# Side-chain recognition between a nanobody and a Streptomyces HNH protein

The target was an HNH endonuclease signature motif containing protein from Streptomyces, possibly a single domain of it.

Target sequence: MADPALRYAELNARAERAVRDGKSHRPRSQGGQRLSRIAASRHAVLERSQGACENPRCPDPRYTSALGRNGSYLLEVDHIDDHAKGGADLPRAMIALCPNCHALKTRGTVSDSFRDLLRATALVRHQELLTKAR

Starting nanobody, numbered sequentially along the chain: QVQLQESGGGLVQAGGSLRLSCVASGRSISDDLMVWFRQAPGKERKFVAAIIGSATLYAESVKGRFTISRDNAKNTVHLQMNSLKPEDTAVYYCHSYDSRTGESYWGKGTQVTVSS

Folding the sequences together gives this model.
């Protein structure tokens, strides 16, 4: 089977190309167009997660996502910064969260330090995988 | 362009302490993710500690013993290493990552050797 670090590096490179190539297009809020643009990034983040929640403070540290109807992990892939611009559609700016941590992020009182923790986690894991993939 | 220079490594007995420093030049690293990695002989480079903004993150094996900190005025990141064990023996690398540009830089490393 393919090495997870090599798979992540390939998906990340694909995501970087997609963002670079898709600068201008139709309205930003169109769901189908947006999903097409971020598909590589979403796949990369899910590969990086290995089915586990990426919140280092997750209340269930042994959480492993069940598989949904289509065989995909039931993790929510989300931008770390909801209003951030520039580079936001790349795996290093995204996080995979279990349903509870996703709800906390989107509907809870979120501190700057919590977002910084997610940024650090995503970037550290990104760099570890790229270093392993060479 | 960022250049990173680590210092503070050396030989220390188990149970001892060392403080590593990473001085950056070329531009401010105050907004960067700053990371310490380490690499033991024959092993892969492994995450040790990271700092960005107000957040810190540690590898489980060093939690409670190592502390990462940043002095933005001196463009420097530190790693305070207490209760050192022979397993901590490695070359320690400083790494900077600019999340806006995707640019990253590595220092040349500093050797830490913990004798039993």
């Amino acid at each position: 089977m393919a090495d997870p670090a090599l798979r992540y590096a390939e998906l990340n490179a694909r995501a970087e190309r997609a963002v670079r190539d898709g600068k201008s297009h139709r309205p930003r809020s169109q769901g189908g167009q947006r999903l097409s643009r971020i598909a590589a990034s979403r796949h990369a983040v899910l590969e990086r997660s290995q089915g586990a929640c990426e919140n280092p403070r997750c209340p269930d540290p042994r959480y492993t996502s069940a598989l949904g109807r289509n065989g995909s992990y039931l993790l929510e892939v989300d931008h770390i910064d909801d209003h951030a611009k520039g580079g936001a559609d790349l795996p290093r700016a995204m996080i995979a969260l279990c349903p509870n941590c996703h709800a906390l992020k989107t509907r809870g009182t979120v501190s700057d330090s919590f977002r910084d923790l997610l940024r650090a986690t995503a970037l550290v894991r990104h760099q570890e995988l790229l270093t392993k993939a060479r | 362009q960022v250049q990173l220079q680590e210092s503070g490594g050396g030989l220390v007995q188990a149970g001892g302490s060392l403080r590593l420093s990473c001085v950056a030049s070329g531009r401010s690293i105050s907004d960067d993710l700053m990371v310490w990695f380490r690499q033991a002989p024959g092993k892969e480079r492994k995450f040790v500690a990271a700092i960005i903004g107000s957040a810190t993150l540690y590898a489980e094996s060093v939690k409670g013993r190592f502390t990462i900190s940043r002095d933005n005025a001196k463009n420097t990141v530190h790693l305070q290493m207490n209760s050192l064990k022979p397993e901590d023996t490695a070359v320690y690398y400083c790494h900077s990552y600019d999340s806006r540009t995707g640019e990253s830089y590595w220092g040349k490393g500093t050797q830490v050797t913990v004798s039993s």

All structures and outcomes here came from computation, and no affinity was measured.

## CDR2 and its neighboring loops

Bearing Ile52→Phe in CDR2 and Gly102→Gln in CDR3, the binder was predicted to bind more strongly than the starting design. Ile52 had rested against target Arg119 and Ala120; the ring kept the Arg119 contact. Gln102 packed against target Arg92, which glycine had only grazed, while the binder's His95 and Tyr97 each gave up some packing. Either larger side chain might have supplied the gain, and both entered the running best.

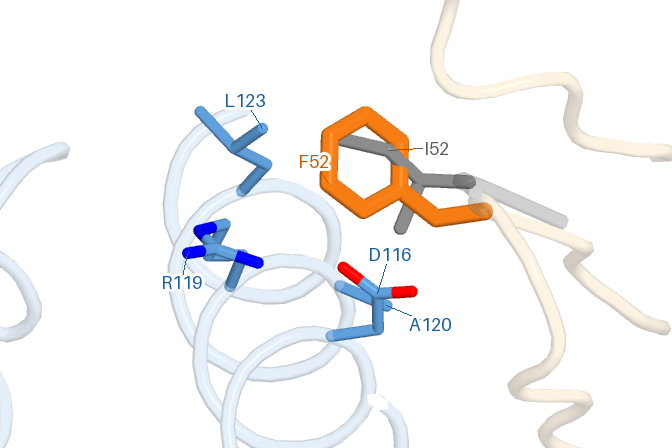
Ile52→Phe beside target Asp116, Arg119, Ala120 and Leu123, with the old side chain gray, the new one orange and target residues blue. Dashes in these pictures mark polar contacts in a single prediction; the discussion ignores those that don't recur across predictions.

Our model estimated that Val35→Leu in CDR1 with Thr56→Asp in CDR2 boosted binding. The contacts did not explain why. Before and after, position 35 only brushed target Val124 and position 56 only brushed target Leu117, and the salt bridge from framework Glu44 to target Lys132 disappeared. Both swaps were carried forward.

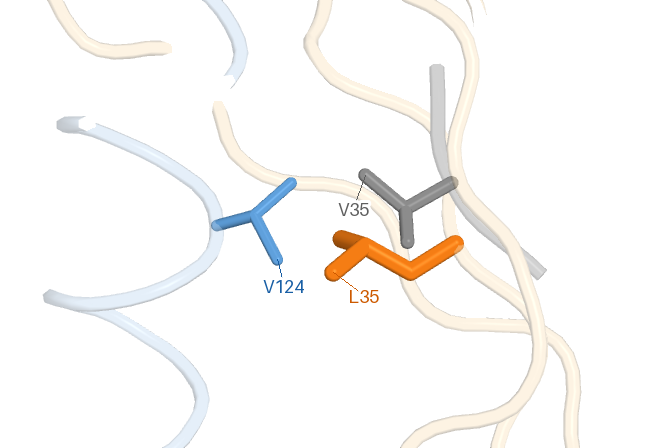
Val35→Leu near target Val124.

Phe52→Asn with the reversal Asp56→Thr was a probable impairment, and a large one. In the running best, Phe52 covered target Arg119, Ala120 and Leu123. Asparagine left that patch to hydrogen-bond with target Asp116, the binder shifted, and its Ser54 lost both hydrogen bonds to the same aspartate. Position 56 remained peripheral. A small amide was plausibly a poor substitute for a broad nonpolar face, though the reversal may have contributed.

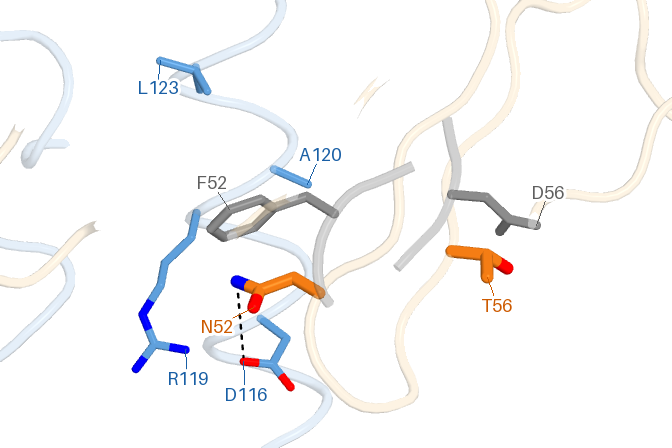
Phe52→Asn and Asp56→Thr, with target Asp116, Arg119, Ala120 and Leu123.

Computationally, the binder carrying Ala55→Lys in CDR2 and His95→Asn in CDR3 bound very unfavorably compared with the running best. Lysine retained alanine's packing on target Asp116 and Leu117 and added a hydrogen bond to target Ser113. Asn95 preserved histidine's bond to target Gln127. The binder's Ser54, however, again let go of Asp116, suggesting that the longer neighbor had disturbed the loop.

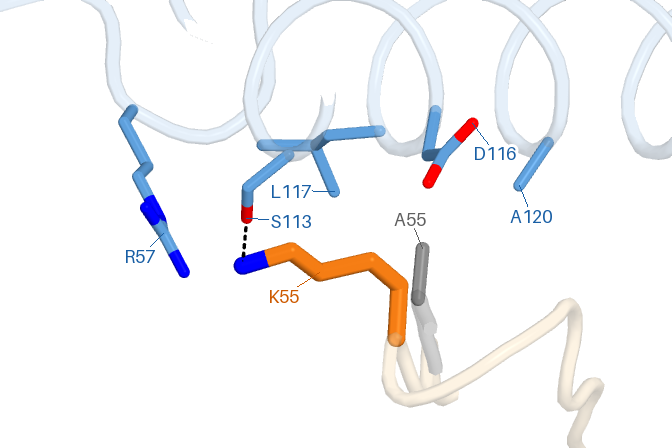
Ala55→Lys among target Arg57, Ser113, Asp116, Leu117 and Ala120.

## CDR3 and the surface around target Arg92

For the variant with Ser54→Tyr and Tyr97→Arg, predicted binding deteriorated sharply. No reliable placement emerged, so only the old contacts could be read: Ser54 had held target Asp116 through backbone and side chain, and Tyr97 had lain against target His126 and Gln127. Tyrosine may have been too bulky for the first site, or arginine unwelcome near the positive target Arg92.

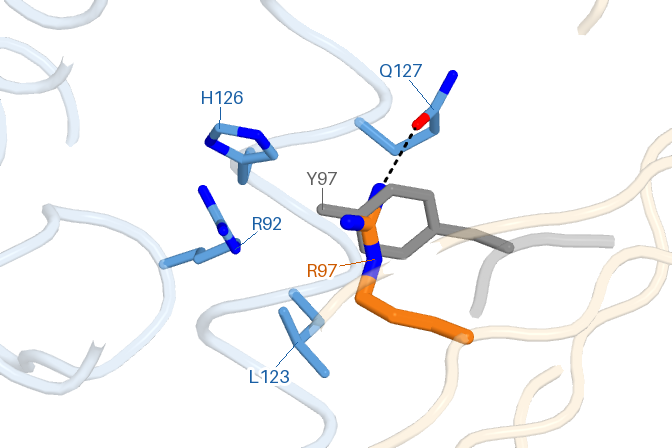
Tyr97→Arg with target Arg92, Leu123, His126 and Gln127.

With Ser99→Tyr and Gln102→Gly, both in CDR3, the binder was expected to bind less strongly. Tyr99 kept serine's contact with target Leu123 and hydrogen-bonded to target Asp81 and, through its backbone, to target Arg92. Glycine surrendered glutamine's hydrogen bond and packing with Arg92. The new bonds did not yield a net gain, and neither swap was kept.

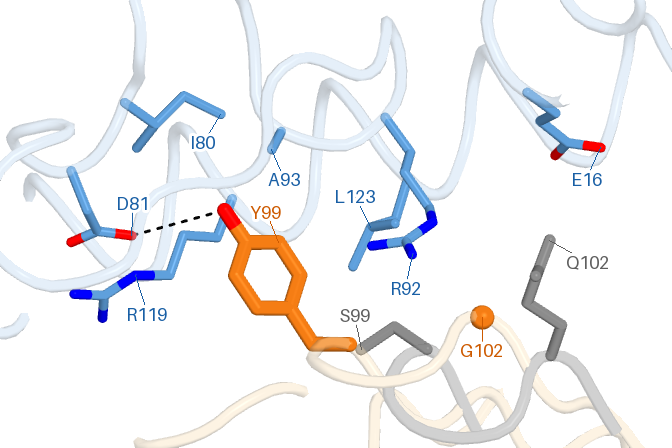
Ser99→Tyr and Gln102→Gly, with target residues including Asp81, Arg92, Arg119 and Leu123.

By the model's estimate, Tyr97→Phe, Thr101→Ser and Gln102→Gly together boosted binding. Phe97 held on to target His126 and Gln127 and added packing against target Arg92, which Ser101 and Gly102 only skimmed. In the framework, Phe37 reached target Thr131 and Glu44 regained its salt bridge to target Lys132.

Dropping the hydroxyl may have let the ring settle better, although no swap was isolated. Gln102's bond to Arg92 was evidently dispensable in this setting. All three swaps joined the running best.

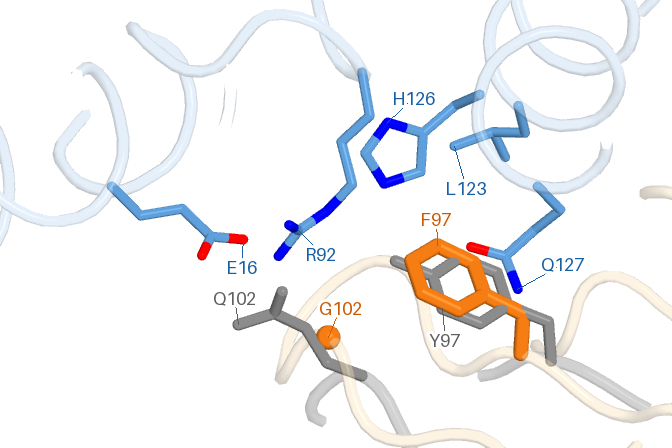
Tyr97→Phe and Gln102→Gly, with target Glu16, Arg92, Leu123, His126 and Gln127.

## The helical face around target Asp116

Leu33→Ile in CDR1 with Ser54→Gly in CDR2 amounted to a probable large impairment. Leu33 had packed on target Leu123 and Val124, whereas isoleucine met Ala120 and Leu123. Glycine lost both of serine's hydrogen bonds to target Asp116. Farther along, the binder's Phe37 and Trp106 left target Thr131, and Phe97 left target Gln127. The missing polar anchor was a likely cause, though isoleucine's different branching could also have unsettled the fit.

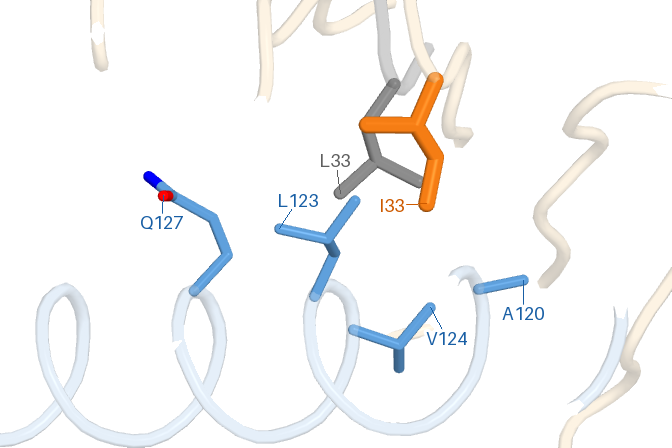
Leu33→Ile beside target Ala120, Leu123, Val124 and Gln127.

In the calculations, the binder carrying Ala55→Tyr and Arg100→Gln bound far less favorably than the running best. Position 100 stayed at the fringe of target Arg92. Tyr55 kept alanine's contacts and hydrogen-bonded to the backbone of target Ser113, but binder Ser54 lost its bonds to target Asp116 and Leu57 slipped off target Thr121. As with lysine, a large residue at 55 appeared to reach Ser113 at its neighbor's expense.

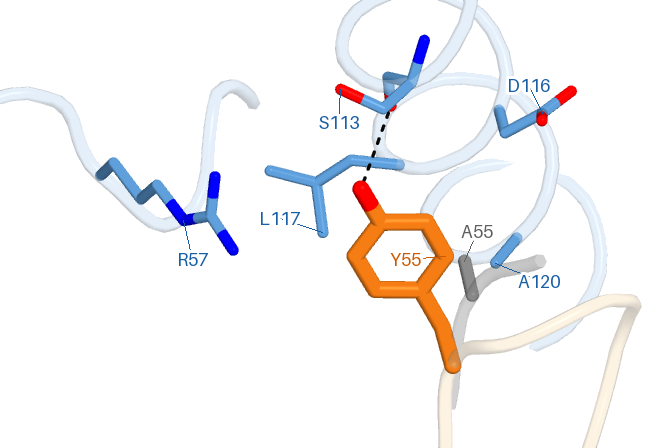
Ala55→Tyr among target Arg57, Ser113, Asp116, Leu117 and Ala120.

## The aromatic positions

For the Ala55→Gly and Phe97→Arg variant, binding probably deteriorated greatly. The model could not place the binder with confidence. Glycine removed the methyl group that had touched target Asp116 and Leu117, and arginine put a positive charge where a ring had met target Arg92, His126 and Gln127. Both variants with Arg97 thus lacked a dependable pose, consistent with charge repulsion, although each carried a second swap.

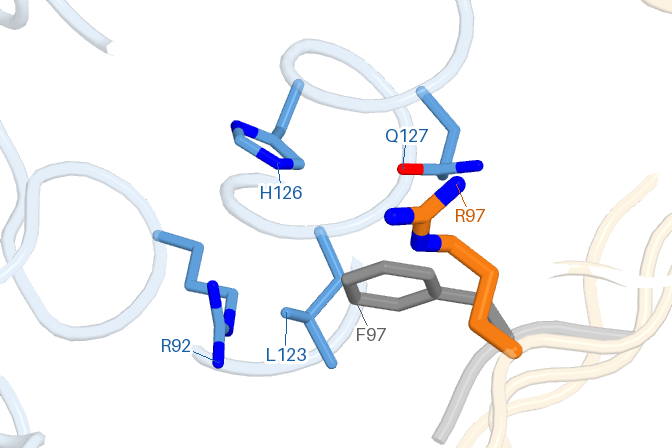
Phe97→Arg laid onto the earlier design's pose, with target Arg92, Leu123, His126 and Gln127.

Bearing Phe52→Gly and Phe97→Tyr, the binder had weaker predicted binding. Glycine vacated the patch of target Arg119, Ala120 and Leu123. Tyr97 hydrogen-bonded to the backbone of target Arg92 and packed on it and Leu123, leaving His126 and Gln127. The binder shifted and lost framework contacts with target Thr131 and Lys132. Both removals of Phe52 had now coincided with a shift, suggesting that this ring helped set the orientation.

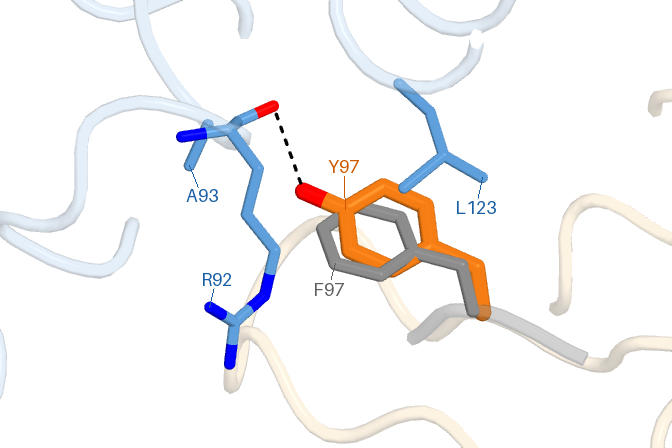
Phe97→Tyr with target Arg92, Ala93 and Leu123, the old binder laid onto the new pose.

## Binder Leu57 and the loop edges

Our model estimated that Gly53→Asp with Leu57→Phe, both in CDR2, greatly diminished binding. Phe57 met the same target residues as leucine: Ala120, Thr121 and Val124. Asp53, however, set a negative charge near target Asp116, which glycine had scarcely touched. The binder's Ser54 bonds and Glu44 salt bridge were lost. Repulsion was a plausible cause, but the larger ring could not be excluded.

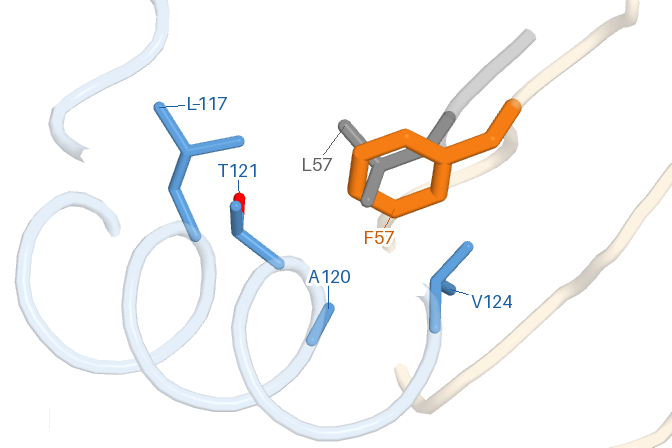
Leu57→Phe against target Leu117, Ala120, Thr121 and Val124.

Leu57→Phe paired with Ser99→Arg was a probable severe impairment. This time Phe57 left target Thr121 and Val124, packing on Leu117 and Ala120. Arg99 abandoned serine's backbone bond to target Arg92 and its contact with Leu123, and lay against the like-charged target Arg119. The Ser54 bonds and Glu44 salt bridge vanished in both Phe57 variants, which cast suspicion on the ring as well as the charges.

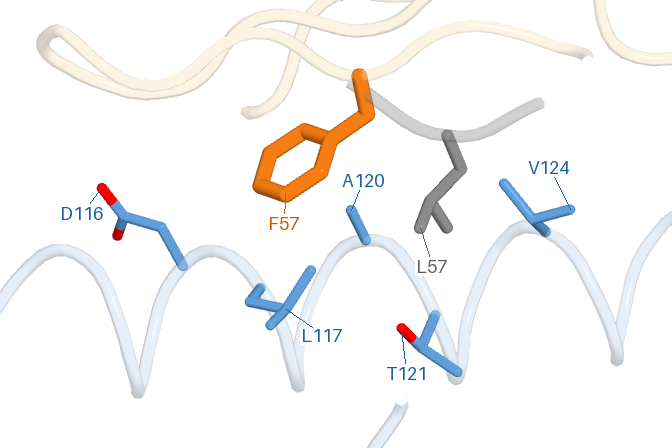
Leu57→Phe with target Asp116, Leu117, Ala120, Thr121 and Val124.

Computationally, the binder carrying Gly53→Leu and Ser99→Trp bound comparably to the running best, which stayed in place. Leu53 turned a glancing contact with target Asp116 into packing. Trp99 retained the backbone bond to target Arg92 and the contact with target Leu123. Both positions apparently had room for uncharged bulk, though this pair brought no net benefit.

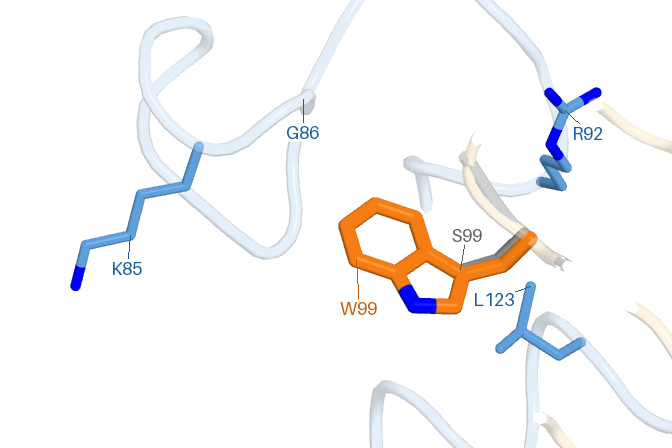
Ser99→Trp with target Lys85, Gly86, Arg92 and Leu123.

For the variant combining Leu33→Pro, Ser54→Trp and Leu57→Val, modelled binding deteriorated steeply. No trustworthy complex was obtained. The swaps altered three established contacts: Leu33 on target Leu123 and Val124, Ser54 on target Asp116, and Leu57 on target Ala120, Thr121 and Val124. Proline could have distorted the backbone, tryptophan crowded the loop, or valine fallen short of the helix.

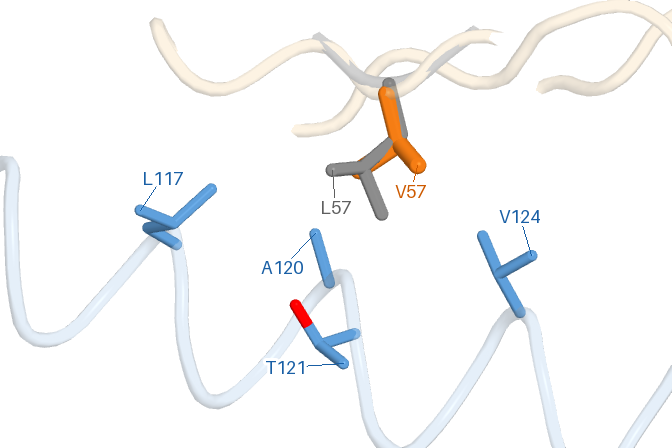
Leu57→Val laid onto the earlier design's pose, with target Leu117, Ala120, Thr121 and Val124.

## The assembled interface

The best design overall carried Val35→Leu, Ile52→Phe, Thr56→Asp, Tyr97→Phe and Thr101→Ser, with position 102 back at glycine. It was predicted to bind far better than the starting nanobody, through a confidently modelled interface.

Final sequence: QVQLQESGGGLVQAGGSLRLSCVASGRSISDDLMLWFRQAPGKERKFVAAIFGSADLYAESVKGRFTISRDNAKNTVHLQMNSLKPEDTAVYYCHSFDSRSGESYWGKGTQVTVSS

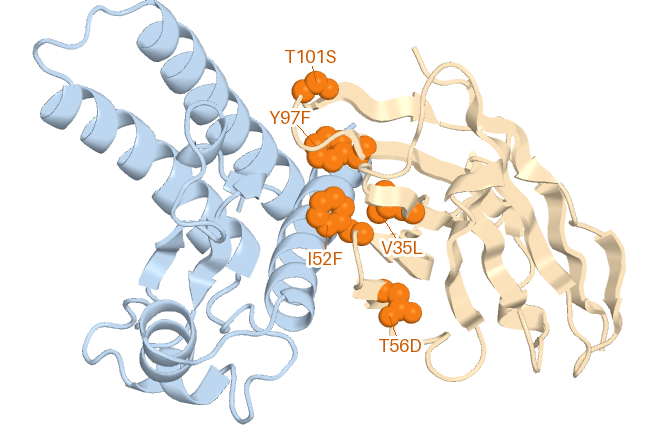
The whole final complex, with the target pale blue, the binder pale orange and side chains that differ from the start as orange spheres.

The predictions favored a binder that covered the target's helical face from Asp116 to Lys132 with nonpolar side chains and a few polar anchors. Since swaps always came in groups, each preference remained an inference.

In CDR2, the favored arrangement had Ser54 hydrogen-bonded to target Asp116, a small alanine at 55, and Phe52 across target Arg119, Ala120 and Leu123. Leucines at 33 and 57 covered the stretch from target Ala120 to Val124. In CDR3, Phe97 lay against target Arg92, His126 and Gln127, His95 bonded to Gln127, and the backbone at 99 bonded to Arg92. Framework Phe47 met target Val124 and Glu128, Phe37 and Trp106 met target Thr131, and Glu44 paired with target Lys132, although one predicted gain came despite losing that bridge.

The predictions disfavored replacing the binder's Ser54, shrinking Phe52, enlarging Ala55 or Leu57, and placing like charges together through aspartate at 53 or arginine at 97 or 99. Above all, they favored keeping Ser54 bonded to target Asp116: every variant that lost those bonds fared far worse, even when it formed new ones.